# Redesigning a minibinder against a DUF192 protein

The target is a DUF192 domain-containing protein from Acidithiobacillus.

Target sequence: MSRPGSIWRGGQCLWPRARIADDALSRAWGLLGKHRLEPEQALWLTPCAGVHMWGMRFPLDLLWLDAHGRILALREGLQPWRWAWPGQEGVVATVEAAAGSIERLGLAPGQDLEWRDAMAADLPPLAV

Starting binder: SKEIEDRAQDEIAKVVQEFLADVLKKRRAQGPLSKAEVNALVDKAAEGVAKIMDEAFPNNPNRPSLDELRLIFKVLYVVAALED

Every structure and every change in binding described here is a computational prediction, not a laboratory measurement.

1. The first mutant, R63Q/V75S, ranks level with the starting binder, which remains the incumbent, or best design so far. Binder loop position 63 only grazes the target's W85 either way. In helix 3, V75 rests against the target's A28 and W29, while the smaller, polar serine just brushes A28. The binder's E83 gains a salt bridge to target K34, which may offset that loss.

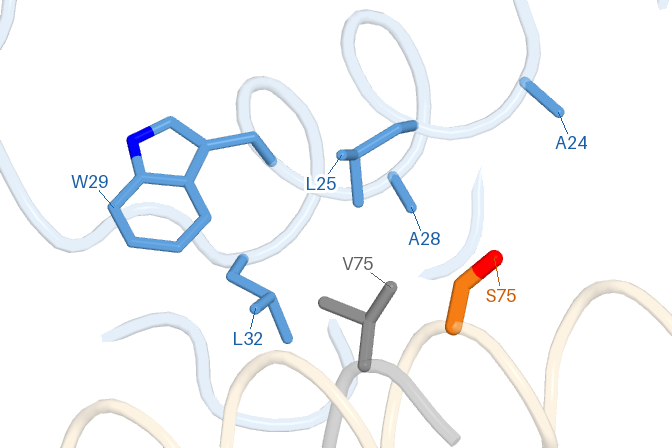
V75S near target A28 and W29, with the old side chain in gray, the new one in orange and target residues in blue. Each close-up shows one of several predicted models, with close polar atoms joined by dashes; some don't hold up in repeat predictions, and the text doesn't count them.

2. D6E leaves the ranking essentially unchanged and is not kept. Both aspartate and glutamate form a salt bridge from binder helix 1 to the target's R82, so this pairing seems to tolerate an extra methylene.

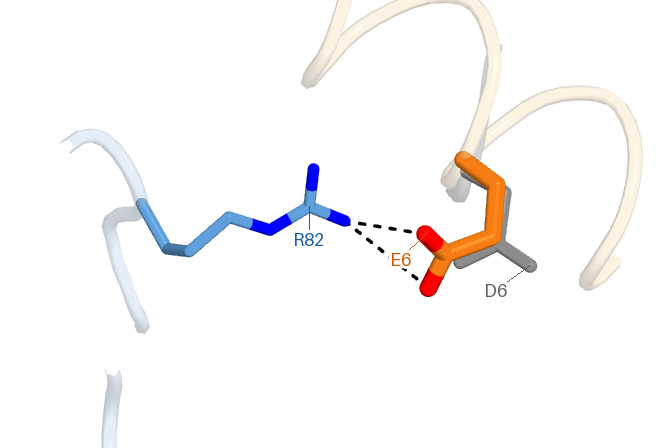
D6E beside target R82.

3. Q9E/L71E ranks lower. The mutant cannot be placed reliably on the target, so only the old contacts offer clues. Binder Q9 lies against target R82 and W83, hydrogen bonding to W83's backbone and side chain, while L71 covers target A24 and A28. Glutamate lacks glutamine's hydrogen bond donor and is a poor match for an alanine patch, so either substitution could be responsible.

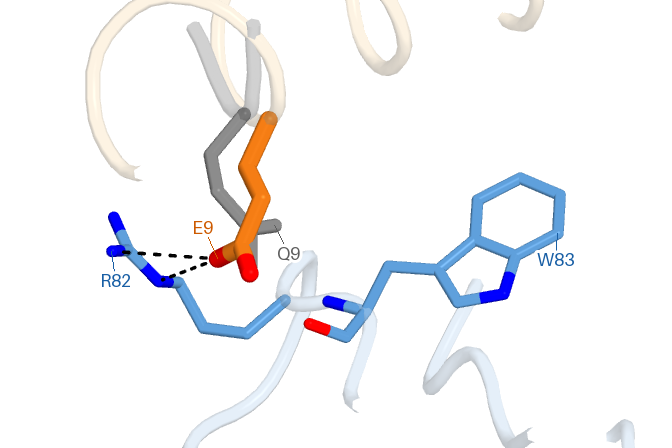
Q9E with target R82 and W83.

4. V79I makes no real difference to the ranking, and valine stays. Both side chains sit against the target's W29 and L32, a hydrophobic patch that apparently accepts the extra carbon without rewarding it.

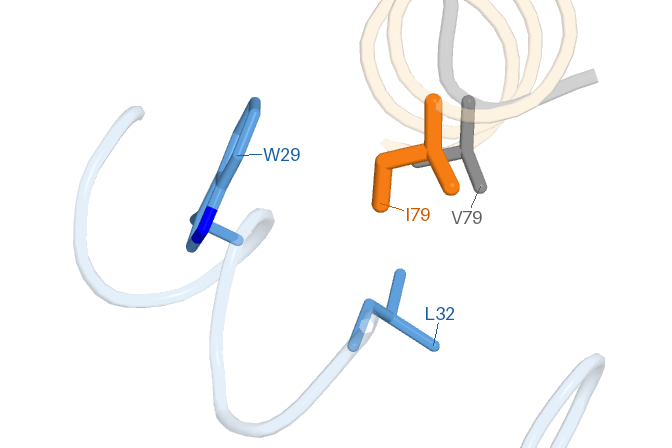
V79I against target W29 and L32.

5. With I12W/Q17I, the design ranks lower. In the incumbent's helix 1, I12 meets the target's W54 and W83, and Q17 leans on target W81. Another tryptophan might crowd this aromatic surface, but the mutant yields no trustworthy arrangement, and the two substitutions cannot be separated.

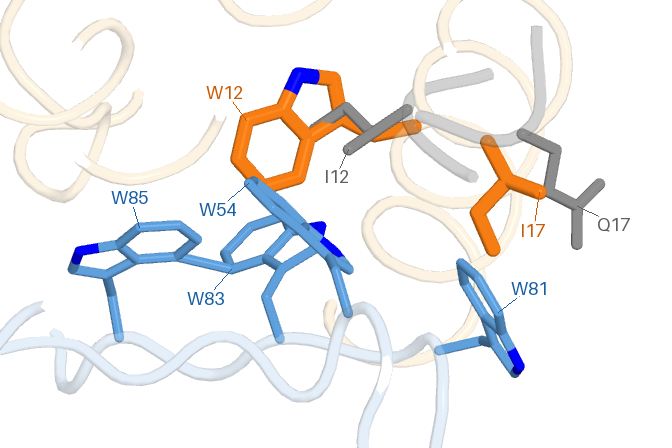
I12W/Q17I laid onto the earlier design's pose, with target W54, W81, W83 and W85.

6. P64F ranks far higher and becomes the incumbent. The proline, in the loop before binder helix 3, touches the target's W85. Phenylalanine instead reaches target G50, H52 and W54, probably giving that surface a well-fitting nonpolar cover. The gain comes even though binder N62 loses its contact with target A49 and its hydrogen bonds to the backbone of P86 and Q88.

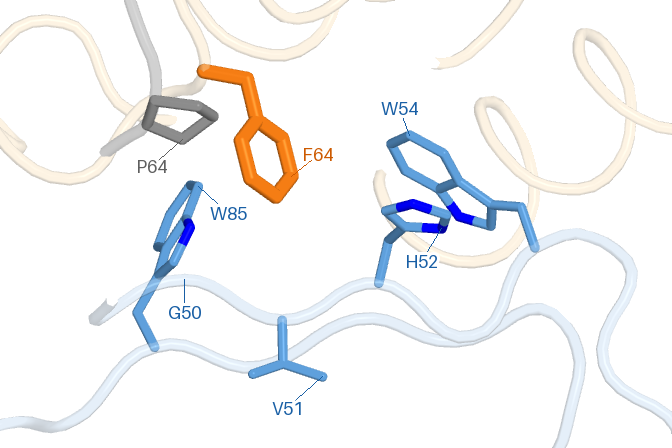
P64F among target G50, H52, W54 and W85.

7. Q9E/L76M falls far lower, with no dependable model of the complex. The substitutions replace binder Q9, which hydrogen bonds to the target's W83 backbone, and L76, which nestles against target L32 and W54. Both mutants carrying Q9E have dropped, which casts suspicion on it, though each has a second substitution.

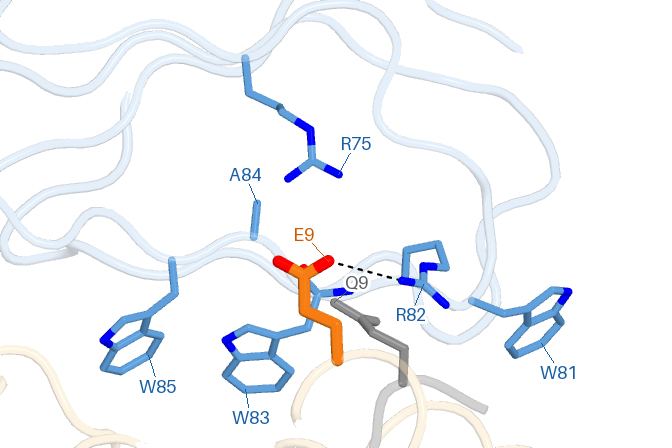
Q9E near target R82 and W83.

8. A8G/Q17K ranks higher and takes over as the incumbent. Binder A8 only skims the target's W83, and glycine makes no lasting contact. K17 lies against target W81 as glutamine did, and a positive charge beside an aromatic ring can be favorable. Still, neither substitution is tested alone, and the contacts do not explain the gain: binder I12 loses target W83, and binder M53 and the N62 backbone lose interactions with target W85.

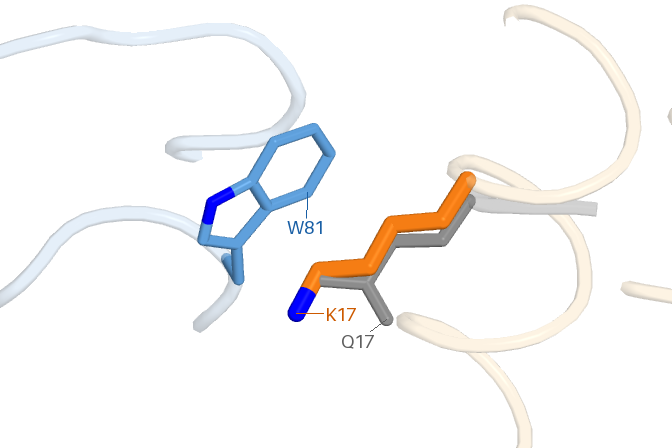
Q17K beside target W81.

9. For D6N/L76Y, the ranking is far lower. Neutral N6 gives up the salt bridge to the target's R82. Binder L76 touches target L32, and tyrosine adds W54, with hydrogen bonds to H52 and the W54 backbone. Meanwhile binder L20, F64 and L69 lose target W81, G50 and W54, respectively. The larger ring may displace its neighbors, though the missing charge could matter as much.

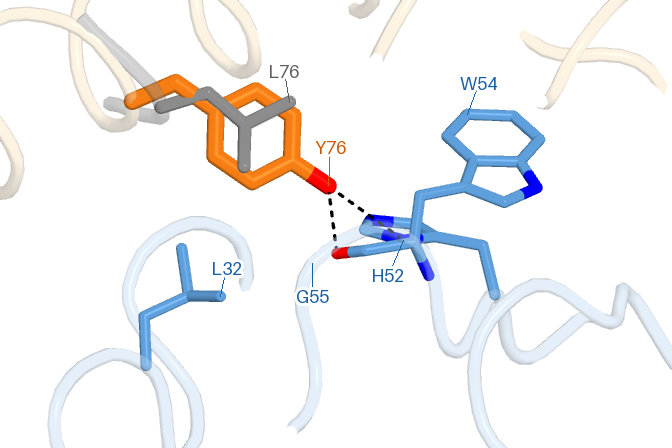
L76Y among target L32, H52, W54 and G55.

10. F57V/L71Y also ranks far lower. Valine in the binder's loop still reaches the target's W83 and W85, but offers less surface than phenylalanine. Binder L71 spans target A24, L25 and A28, whereas tyrosine retains only A28, suggesting a poorer fit to that helix. The salt bridge from binder D6 to target R82 disappears too.

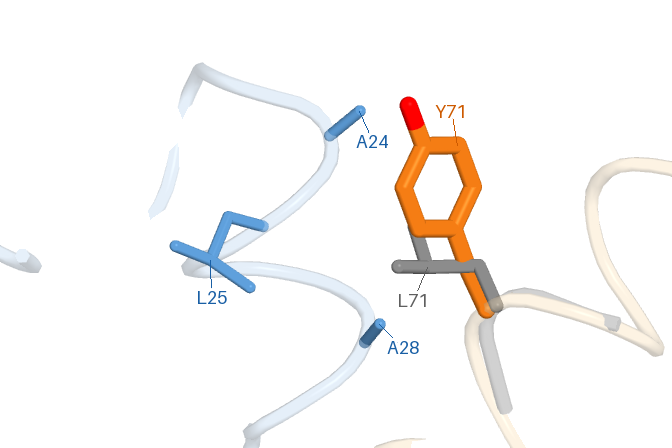
L71Y facing target A24, L25 and A28.

11. N60H alone sends the design far lower. Binder N60 rests on the target's W85, and histidine keeps that contact while adding a hydrogen bond. Nearby, binder N62 trades target W85 for A49. The ring may disturb the loop's fit, but the contacts give no clear reason for so large a drop.

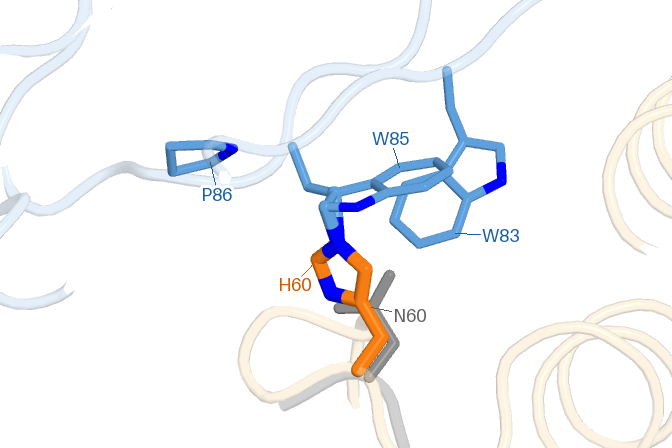
N60H near target W83, W85 and P86.

12. I12M/F64W lands far lower than the incumbent. Both new side chains reach more of the target: M12 adds W83 to W54, and W64 adds V51 and W85 to the surface phenylalanine covers. Yet binder M53 and L69 both lose target W54. The extra bulk plausibly comes at the expense of the packing around that tryptophan.

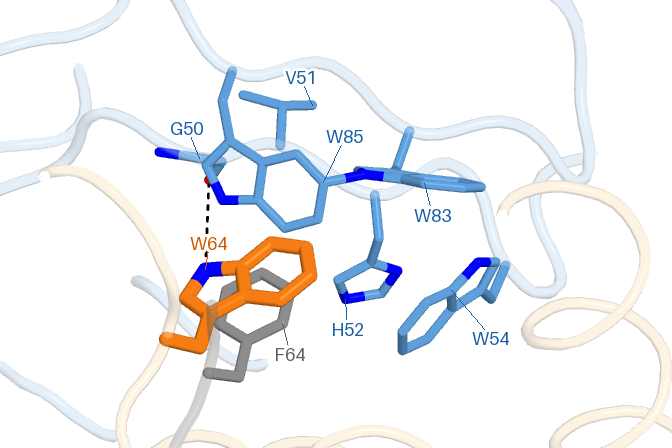
F64W among target G50, V51, H52, W54, W83 and W85.

13. The single substitution M53V ranks far lower. From binder helix 2, methionine reaches both W54 and W83 of the target, while valine reaches only W83. New contacts from binder N62 to target A49 and P86 do not make up for it. A long, flexible side chain seems necessary to span these rings.

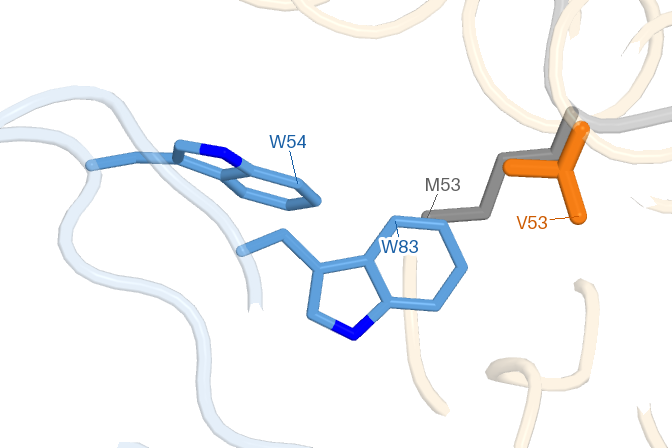
M53V with target W54 and W83.

14. E5K/F57Y/E83R roughly ties with the incumbent and is set aside. Binder position 5 loses a faint contact with the target's W85, and Y57 meets target W83 and W85 as phenylalanine does. R83 replaces a salt bridge to target R57 with a contact between like charges. That salt bridge therefore looks dispensable, unless the other substitutions compensate.

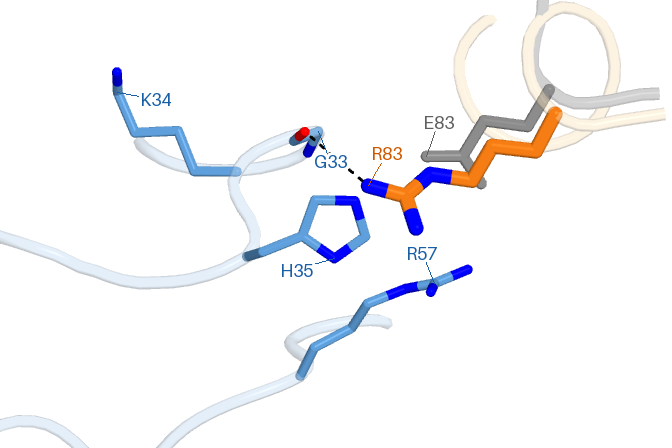
E83R near target K34 and R57.

15. I12Y/V79N drops far lower. Y12 adds the target's W83 to isoleucine's W54 contact, but binder M53 and F64 lose W54, even as binder F73 picks it up. In helix 3, polar N79 meets target L32 rather than W29. Crowding around W54 and a poorer match to the hydrophobic patch are both plausible causes.

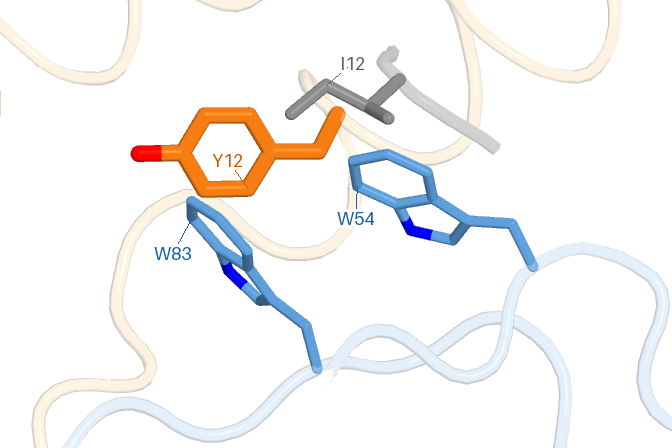
I12Y beside target W54 and W83.

16. V16I/K17R/F64Y comes out far lower. Binder I16 keeps the target's W54 and W81, and R17 keeps W81. Y64 lies against target H52, W54 and W83, and hydrogen bonds to the G50 backbone where phenylalanine made nonpolar contact. Binder N62 also gains a hydrogen bond there. These conservative changes leave no obvious culprit, though the added hydroxyl may fit poorly.

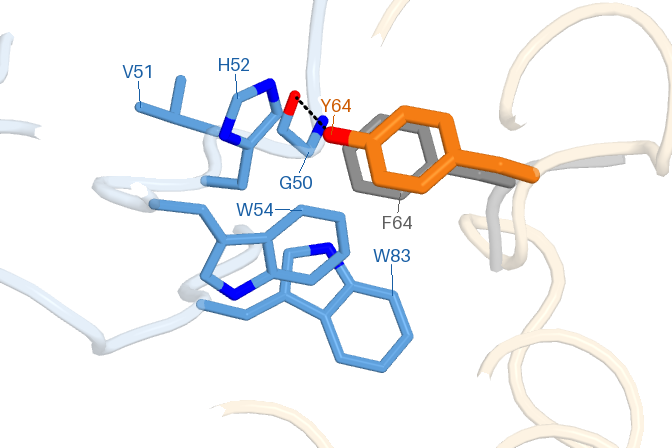
F64Y among target G50, H52, W54 and W83.

17. Q9L/F57Y/E83D ranks far lower, and its placement on the target is too uncertain to interpret. The earlier tie included F57Y and a charge reversal at binder position 83, so Q9L is the leading suspect. Leucine's side chain cannot replace glutamine's hydrogen bond to the target's W83 backbone.

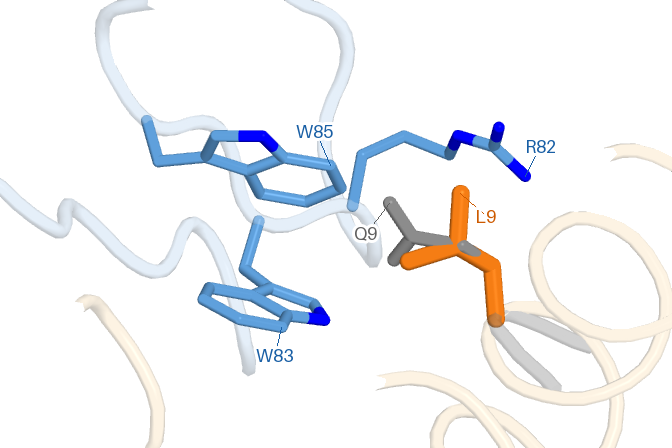
Q9L laid onto the earlier design's pose, with target R82, W83 and W85.

18. D6E/A50S/N62Y ranks higher and is the new incumbent. E6 preserves the salt bridge to the target's R82, and binder position 50 has no persistent target contact before or after. Binder N62 touches only target W85, whereas tyrosine spreads across A49, W85 and P86 and hydrogen bonds to the Q88 backbone. Since D6E was neutral earlier, Y62 is the likeliest contributor, although it is never tested alone.

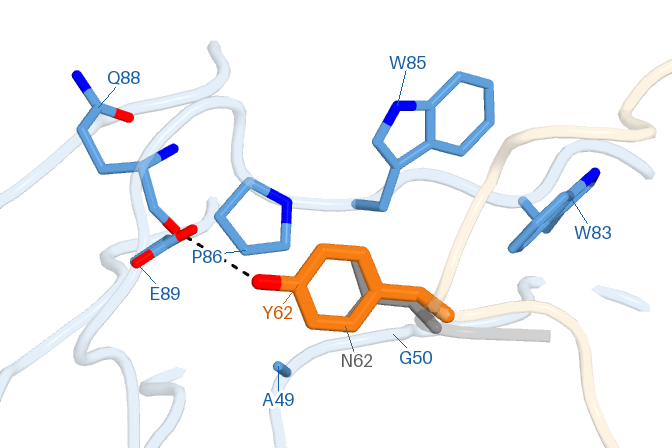
N62Y against target A49, W85, P86 and Q88.

19. V16I/F64H ranks far lower and is discarded. Binder I16 again retains the target's W54 and W81, but the smaller, more polar H64 keeps only W54, giving up target G50, H52 and W83. Binder L20 also loses target W81, and Y62 loses its hydrogen bond to target Q88. Reduced coverage at position 64 is a reasonable explanation, though V16I appears in two steep drops and may share the blame.

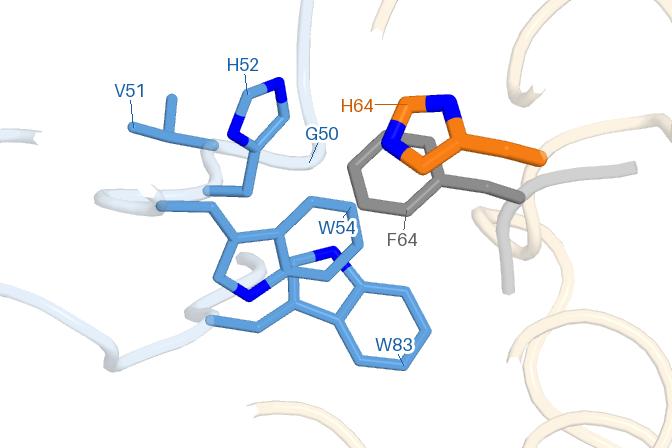
F64H near target G50, H52, W54 and W83.

The best design overall is mutant 18, carrying D6E/A8G/Q17K/A50S/N62Y/P64F. It ranks far higher than the start, and its interface is predicted with confidence.

Final binder: SKEIEERGQDEIAKVVKEFLADVLKKRRAQGPLSKAEVNALVDKAAEGVSKIMDEAFPNNPYRFSLDELRLIFKVLYVVAALED

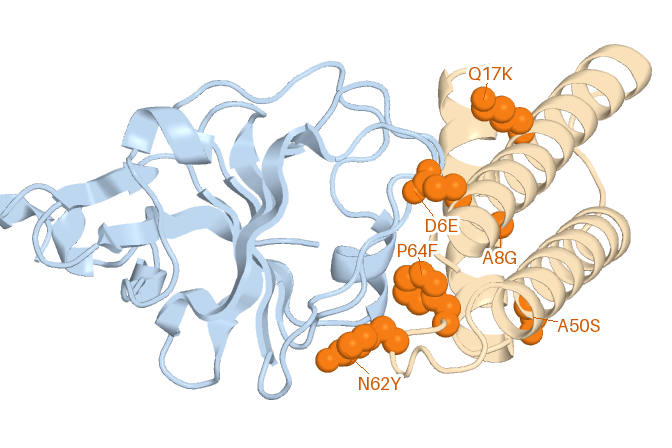
The final complex, with the target in pale blue, the binder in pale orange and side chains that differ from the start as orange spheres.

The predictions favor a binder that fits closely around this target's tryptophans. The clearest evidence is for phenylalanine at binder position 64, covering target G50, H52, W54 and W83, and a long methionine at 53, spanning W54 and W83. In the binder's loop, they also favor an aromatic residue at 57 and asparagine over histidine at 60, both against target W85, and probably tyrosine at 62.

In binder helix 1, the favored pattern is an acid at 6 for target R82, glutamine at 9 for the W83 backbone, aliphatic I12, V16 and L20 along W54 and W81, and lysine at 17, which arrived together with G8. Helix 3 supplies aliphatic side chains: L69 and I72 for target W54, and L71, V75, L76, V78, V79 and L82 for the patch formed by A24, A28, W29 and L32. Binder positions 75 and 83 appear more forgiving.

The predictions argue against shortening binder M53 and, on evidence from combined substitutions, against replacing Q9 or F64, removing the charge at 6, or putting large rings at 12, 71 or 76. An added contact or hydrogen bond is no guarantee of better predicted binding, especially when neighboring binder residues lose their hold on the target's W54.